# Reshaping a nanobody against a HigA antitoxin

The starting design is a 114-residue nanobody that sits against a largely helical face of a bacterial HigA-family antidote protein. All structures and binding effects described here are computed, with none measured in the lab.

Target: MTQDKRTEVISHPGEILKEEFLDELDVSISQLAGAIDVTRARVNEIVRGKRGITADTALRFGLFFKTSPEFWMNLQRQYDLVLAASKLVDILPTLRHIDEIRVR

Starting nanobody: QVQLVESGGGLVQAEGSLRLSCLVSGDIPSSSLYGWYRQAPGKQREFVARISDEDSKLYADSVRGRFTISKDNSKKTLYLQMGSLQPEDTAVYYCRLIRNGPYWGQGTQVTVSS

Computed backbone of the complex, before any changes:
């Protein structure tokens, strides 16, 4: 097991939601949940980093915050890739490229 | 990486106008969100305006009707047109790409004299 878990630090999309949207715009979790017709628990789990942003959530957030849904999906995609890469740090260098298998 | 460089600040009399520019360079994702923020002496940095790649705009209540955010994708430039300026608008203005990680410009000083 390596100590190289710090190759990249990236925030969960929920931290962006809380700090860059809810806190800045003075919108509560309850207000957001009510406005987009989801439970407070769902929004709270996203804020706490326990739940990812699905396409359904991204569409609702995009409408409410006047962003594209892709803005939210891109945050989630980047988070997922960085997290997975950190878990695979010792494995990825051992994997082969397609050219190492194809001979013609 | 992304770099942001603001320009256009200066000294202006109350009720005057200024146009701030922010040149954005580097690998910028599609469907990005851009913003202007400001920080007055002794105060916390505050939201001013945001614009999406789809031209959706959001303003702080304190600047609504006086400021206009826009962008020119061909020039990779974000703009803030500030009108009816008041001494309370005096601050360092920052542009930002809103994403995972801090992509801020260096800031440009706007000073509004009475």

Numbering runs sequentially along each chain, without an antibody numbering scheme. The nanobody's Leu33 and Ile98 cover a hydrophobic patch formed by the target's Phe21 and Phe71, while its Phe47 and Leu58 rest on Leu25. Nearby, its Tyr37, Arg50 and Arg96 engage the target's acidic Glu20 and Glu24. CDR1 lies by the target's Glu70 and Asn74, CDR2 reaches Lys66, and CDR3 extends to Gln78.

Each mutant is built on and compared with the reference, the best design so far. All substitutions are in the nanobody.

## The acidic patch and CDR3

The thing to know about Arg50Leu is that it greatly weakens the predicted interaction. In CDR2, Arg50 forms a salt bridge with the target's Glu24, hydrogen bonds to the backbone of Glu20 and lies against Phe21. Leucine is hydrophobic but can make neither polar interaction, which may be why the mutant has no reliable pose.

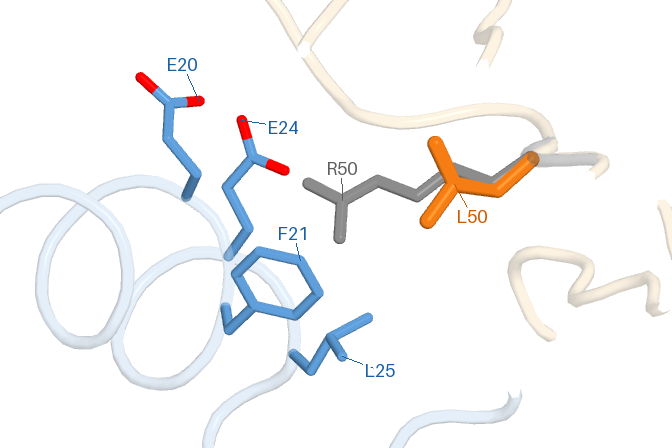
Arg50Leu overlaid on the reference pose near Glu20, Phe21, Glu24 and Leu25, with the old side chain gray, the new one orange and target residues blue. The close-ups each come from a single predicted structure, whose polar contacts are dashed; the text goes by what most predictions agree on, which may be fewer bonds.

Our model estimates that Arg96Tyr/Ile98Ser sharply diminishes binding. The pair removes a salt bridge to the target's Glu20 and puts a small polar group where isoleucine covers Phe71. The mutant cannot be placed with confidence, and either loss could be responsible.

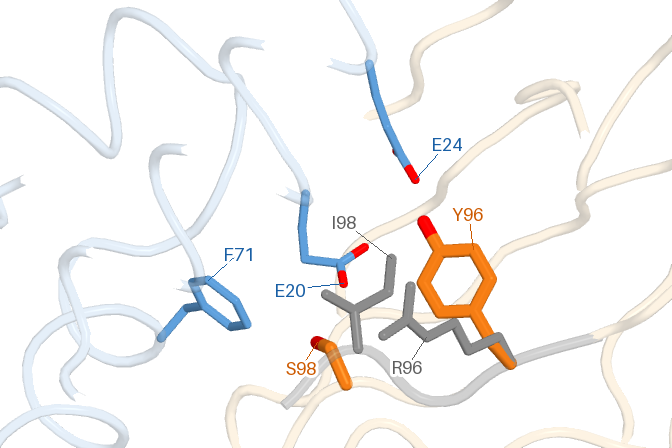
Arg96Tyr/Ile98Ser overlaid on the reference pose, with the target's Glu20, Glu24 and Phe71.

The predicted effect of Asn100Thr on binding is neutral. Asn100 touches the target's Ile10, Leu75 and Gln78 and hydrogen bonds to the backbone of Ser11. Threonine keeps Ile10 and picks up Ile16 in place of the others, while the nanobody's Ile98 slips off Phe71. The starting design remains the reference.

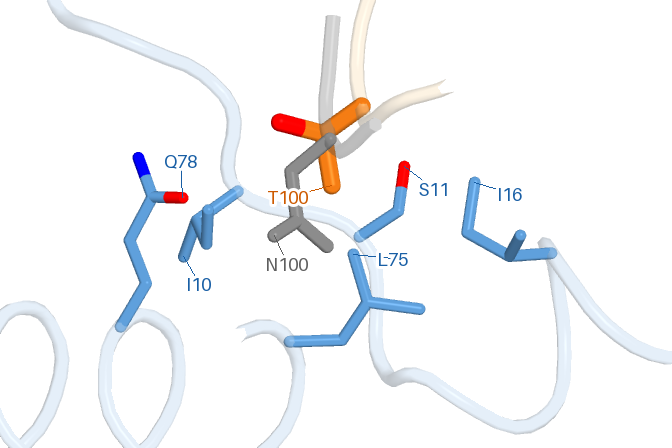
Asn100Thr with the target's Ile10, Ser11, Ile16, Leu75 and Gln78.

Ser52Asp/Ile98Leu/Arg99Gln, compared with the reference, is predicted to reduce affinity. In the reference, Ser52 grazes the target's Lys66, Ile98 meets Phe71 and Arg99 hydrogen bonds to Gln78. With no dependable pose for the mutant, the contacts cannot show which substitution does the damage.

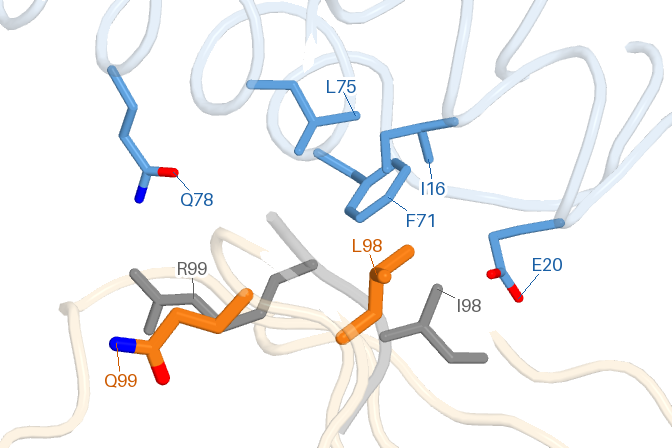
Ile98Leu/Arg99Gln with the target's Ile16, Glu20, Phe71, Leu75 and Gln78.

The Arg50Asp mutant probably binds far less strongly, and its pose is uncertain. Aspartate gives up arginine's reach and hydrogen bond donors, as leucine does. It also brings negative charge toward the target's Glu20 and Glu24, where repulsion is likely.

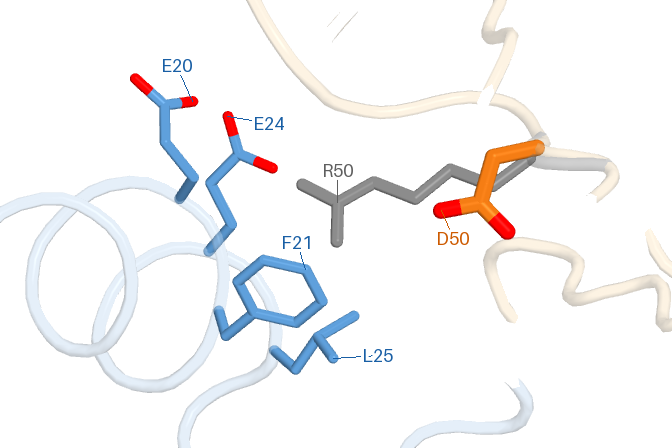
Arg50Asp overlaid on the reference pose, with the target's Glu20, Phe21, Glu24 and Leu25.

## Around the target's Lys66 and Glu70

Once Ser31His is introduced, the nanobody becomes a tighter binder in the prediction. Both residues sit against the target's Glu70, so this CDR1 substitution adds no new partner. The larger imidazole ring may simply cover the glutamate better. This mutant becomes the reference.

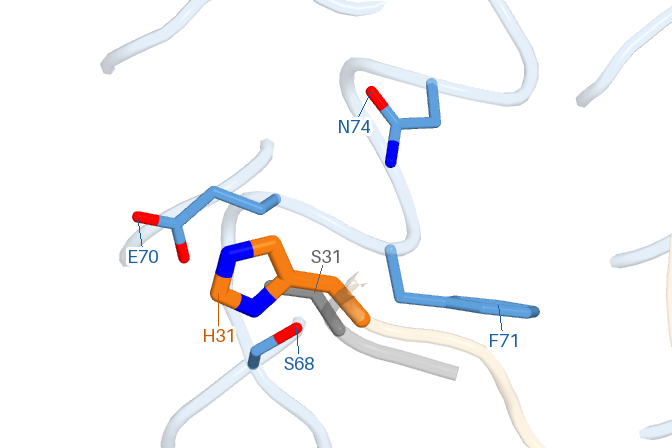
Ser31His with the target's Ser68, Glu70, Phe71 and Asn74.

The thing to know about Ser56Leu/Gly101Asn is that it strengthens the modelled interaction. Ser56 contacts the target's Lys66, and leucine extends that contact to Thr67, plausibly because both offer nonpolar carbon to lean on. Asn101 only brushes the target from Glu8 to Ser11, though neighboring Asn100 gains a backbone hydrogen bond to Ser11. Either substitution could supply the benefit, and both are carried forward.

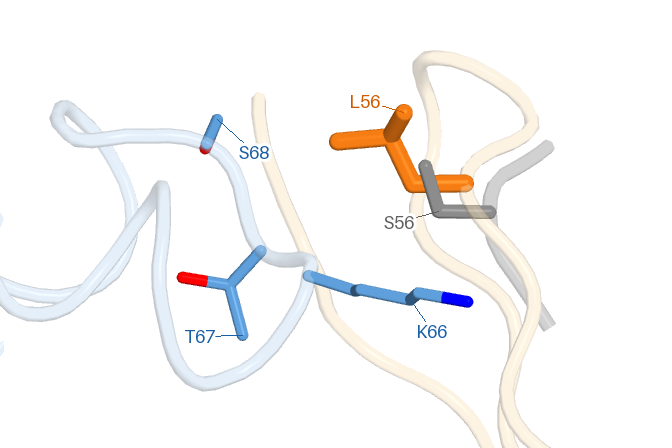
Ser56Leu with the target's Lys66, Thr67 and Ser68.

## The aromatic patch and its surroundings

Our model estimates that Leu58Ile/Ile98Leu/Pro102Ile boosts binding. Position 58 trades the target's Leu25 for Lys66, and Ile102 settles against Glu20, which proline only skims. Leu98 reaches both Phe21 and Phe71, where isoleucine meets Phe71 alone, suggesting that leucine's branching suits this patch.

Elsewhere, the nanobody's His31 gains a hydrogen bond to Ser68, and its Lys57 backbone gains one to Lys66. In exchange, its Ser30, Leu56 and Asn100 let go of Asn74, Thr67 and Ile10, respectively. No single substitution can take the credit, and all three enter the reference.

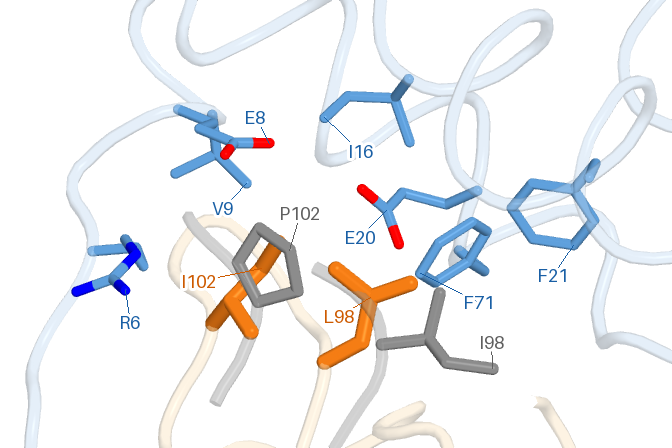
Ile98Leu/Pro102Ile amid target residues including Ile16, Glu20, Phe21 and Phe71.

The effect of Ser32Tyr on binding, judged against the reference, is a predicted reduction. Neither residue makes lasting contact with the target, so the contacts offer no explanation. The bulky ring might disturb CDR1 between His31 and Leu33.

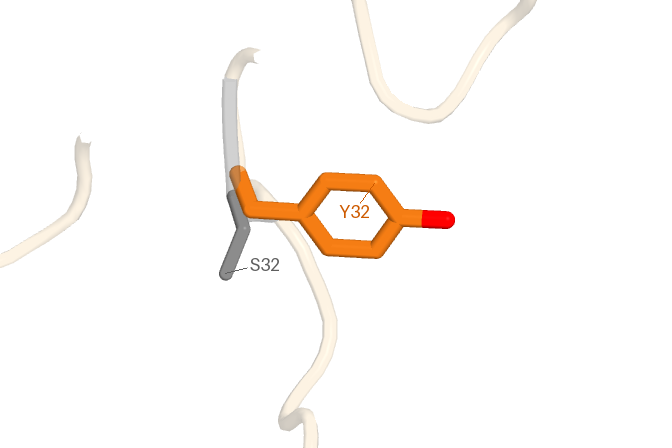
Ser32Tyr, with no target residue near enough to draw.

## The CDR loops along the target's Asn74 helix

Leu56Tyr/Arg99Thr is predicted to preserve affinity. Tyr56 keeps the target's Lys66 and adds Thr67, while the nanobody's Glu54 meets Ser68. Arg99 rests on Asn74 in the reference, close to the like charge of the target's Arg77. Threonine removes that charge but only skims Phe71 and Leu75, and Asn100 loses a hydrogen bond to Gln78. Gains and losses may cancel, and the reference stands.

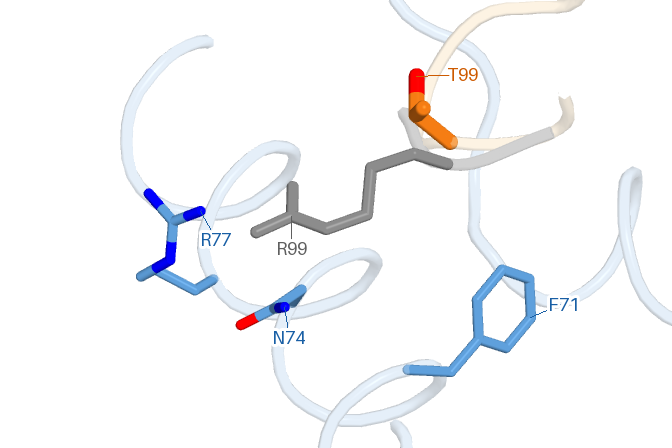
Arg99Thr with the target's Phe71, Asn74 and Arg77.

The Arg99Val/Asn101His mutant probably binds about as strongly as the reference. Valine, like threonine, gives up the target's Asn74 for faint contact with Phe71 and Leu75. His101 meets Val9 more fully than asparagine does. Removing the charge at 99 again brings no net gain, and neither substitution is kept.

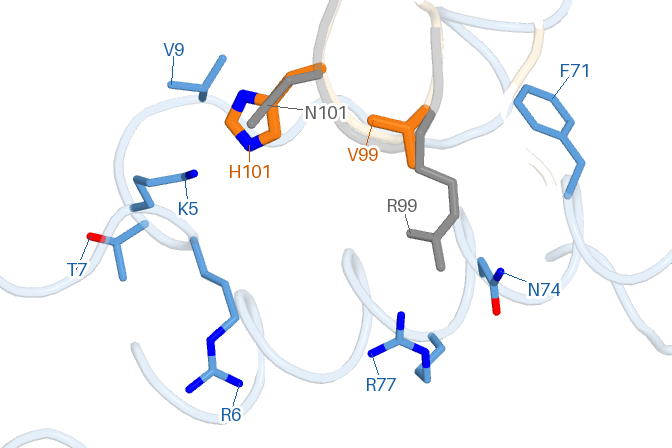
Arg99Val/Asn101His amid target residues including Val9, Phe71, Asn74 and Arg77.

Once Asn100Thr is introduced into this reference, the nanobody is expected to be neither a tighter nor a weaker binder. Threonine stays against the target's Gln78, exchanging a hydrogen bond there for contact with Leu75, while the nanobody's Arg96 loses a salt bridge to Glu24. The trade looks even, and the reference is unchanged.

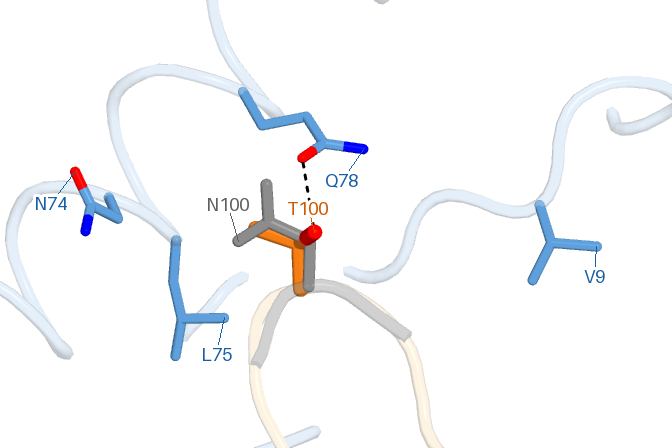
Asn100Thr with the target's Val9, Asn74, Leu75 and Gln78.

The thing to know about His31Leu/Glu54Tyr is that it weakens the computed interaction. Leu31 keeps the target's Glu70 but loses histidine's contact and hydrogen bond with Ser68. Tyr54, replacing a glutamate that hardly reaches Ser68, lies along Lys66, Thr67 and Ser68 and makes a backbone hydrogen bond to Lys66.

The pose also shifts. The nanobody's Arg50 gains a salt bridge to Glu20 and its Ser52 bonds to the Lys66 backbone, but Tyr37 leaves Glu24 and Leu33 leaves Thr67. The new contacts apparently fail to repay the lost ones.

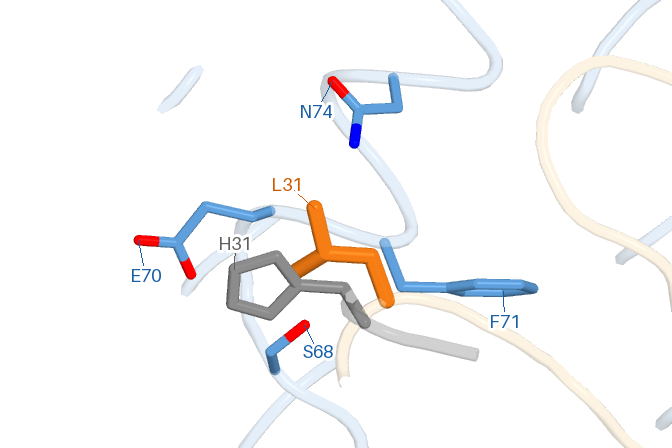
His31Leu with the target's Ser68, Glu70, Phe71 and Asn74.

## Both sides of the target's Phe21 and Phe71

Our model estimates that Arg50Ser severely diminishes binding, and it finds no convincing pose. Arg50's only steady contact in this reference is with the target's Phe21, so the drop is larger than the contacts would suggest. Since leucine, aspartate and serine all fare badly, arginine's length and positive charge near the glutamates likely matter.

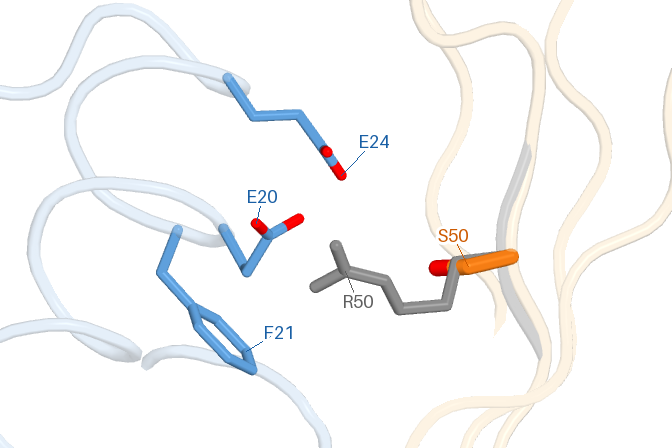
Arg50Ser overlaid on the reference pose, with the target's Glu20, Phe21 and Glu24.

The predicted effect of Arg99Gln/Asn100Thr on binding is an improvement. Glutamine removes the charge near the target's Arg77 yet, unlike threonine or valine, keeps Asn74 and also lies against Phe71. Thr100 gives up the hydrogen bond to Gln78 but spans Asn74, Leu75 and Gln78. The nanobody's Leu98 takes over contact with Glu20 from Ile102, and Arg96 loses its bridge to Glu24.

Asn100Thr alone is neutral on the same reference, which points to Gln99, by itself or in concert with Thr100. Both substitutions are carried forward.

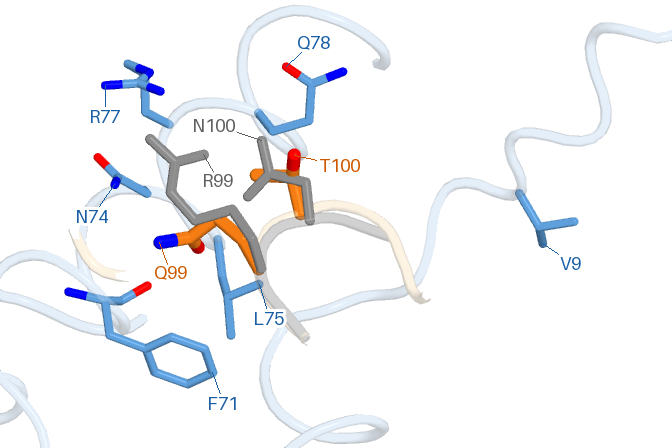
Arg99Gln/Asn100Thr amid target residues including Phe71, Asn74, Leu75, Arg77 and Gln78.

Ile28Val/Lys57His, compared with the reference, is predicted to preserve affinity. Position 28 has no steady target contact with either residue. Position 57 bonds to the target's Lys66 through its backbone, which histidine does just as lysine does. The reference stays.

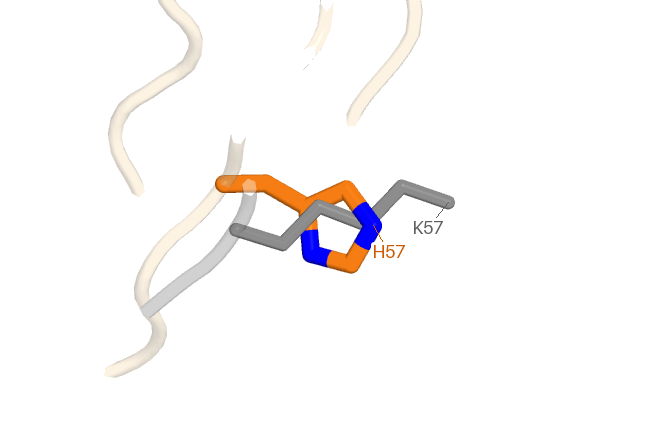
Lys57His, with no target residue close enough to show.

## The whole interface

The best design carries Ser31His/Ser56Leu/Leu58Ile/Ile98Leu/Arg99Gln/Asn100Thr/Gly101Asn/Pro102Ile. It has a confidently modelled interface and is predicted to bind far better than the starting nanobody.

Final nanobody: QVQLVESGGGLVQAEGSLRLSCLVSGDIPSHSLYGWYRQAPGKQREFVARISDEDLKIYADSVRGRFTISKDNSKKTLYLQMGSLQPEDTAVYYCRLLQTNIYWGQGTQVTVSS

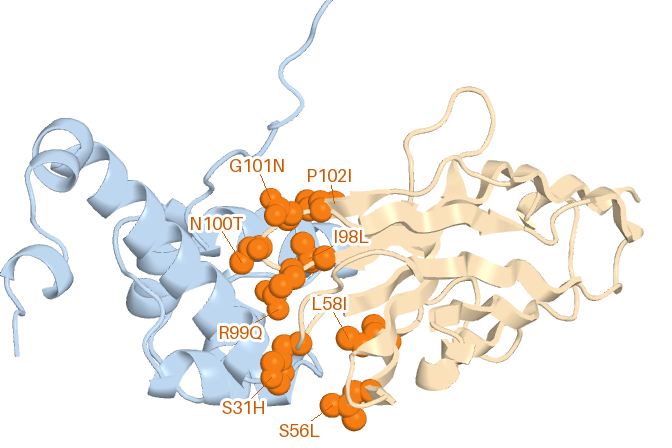
The final complex, with the target pale blue, the nanobody pale orange and side chains that differ from the start as orange spheres.

The predictions favor hydrophobic cover for the target's Phe21 and Phe71, supplied by the nanobody's Leu33 and Leu98, with Phe47 and Ile58 on Leu25. Beside that core, Glu20 and Glu24 call for positive charge and hydrogen bond donors from Arg50, Arg96 and Tyr37. Arg50 has the clearest support, since every replacement tried brings a large predicted loss.

At the edges, the models favor histidine at 31 against the target's Ser68 and Glu70, aliphatic side chains at 56 and 58 along Lys66, and uncharged Gln99 with Thr100 by Asn74. They argue against short or acidic residues at 50 and tyrosine at 32. They also disfavor the pairs Arg96Tyr/Ile98Ser and His31Leu/Glu54Tyr, the latter a reminder that added contacts at the rim can come at the expense of the existing fit.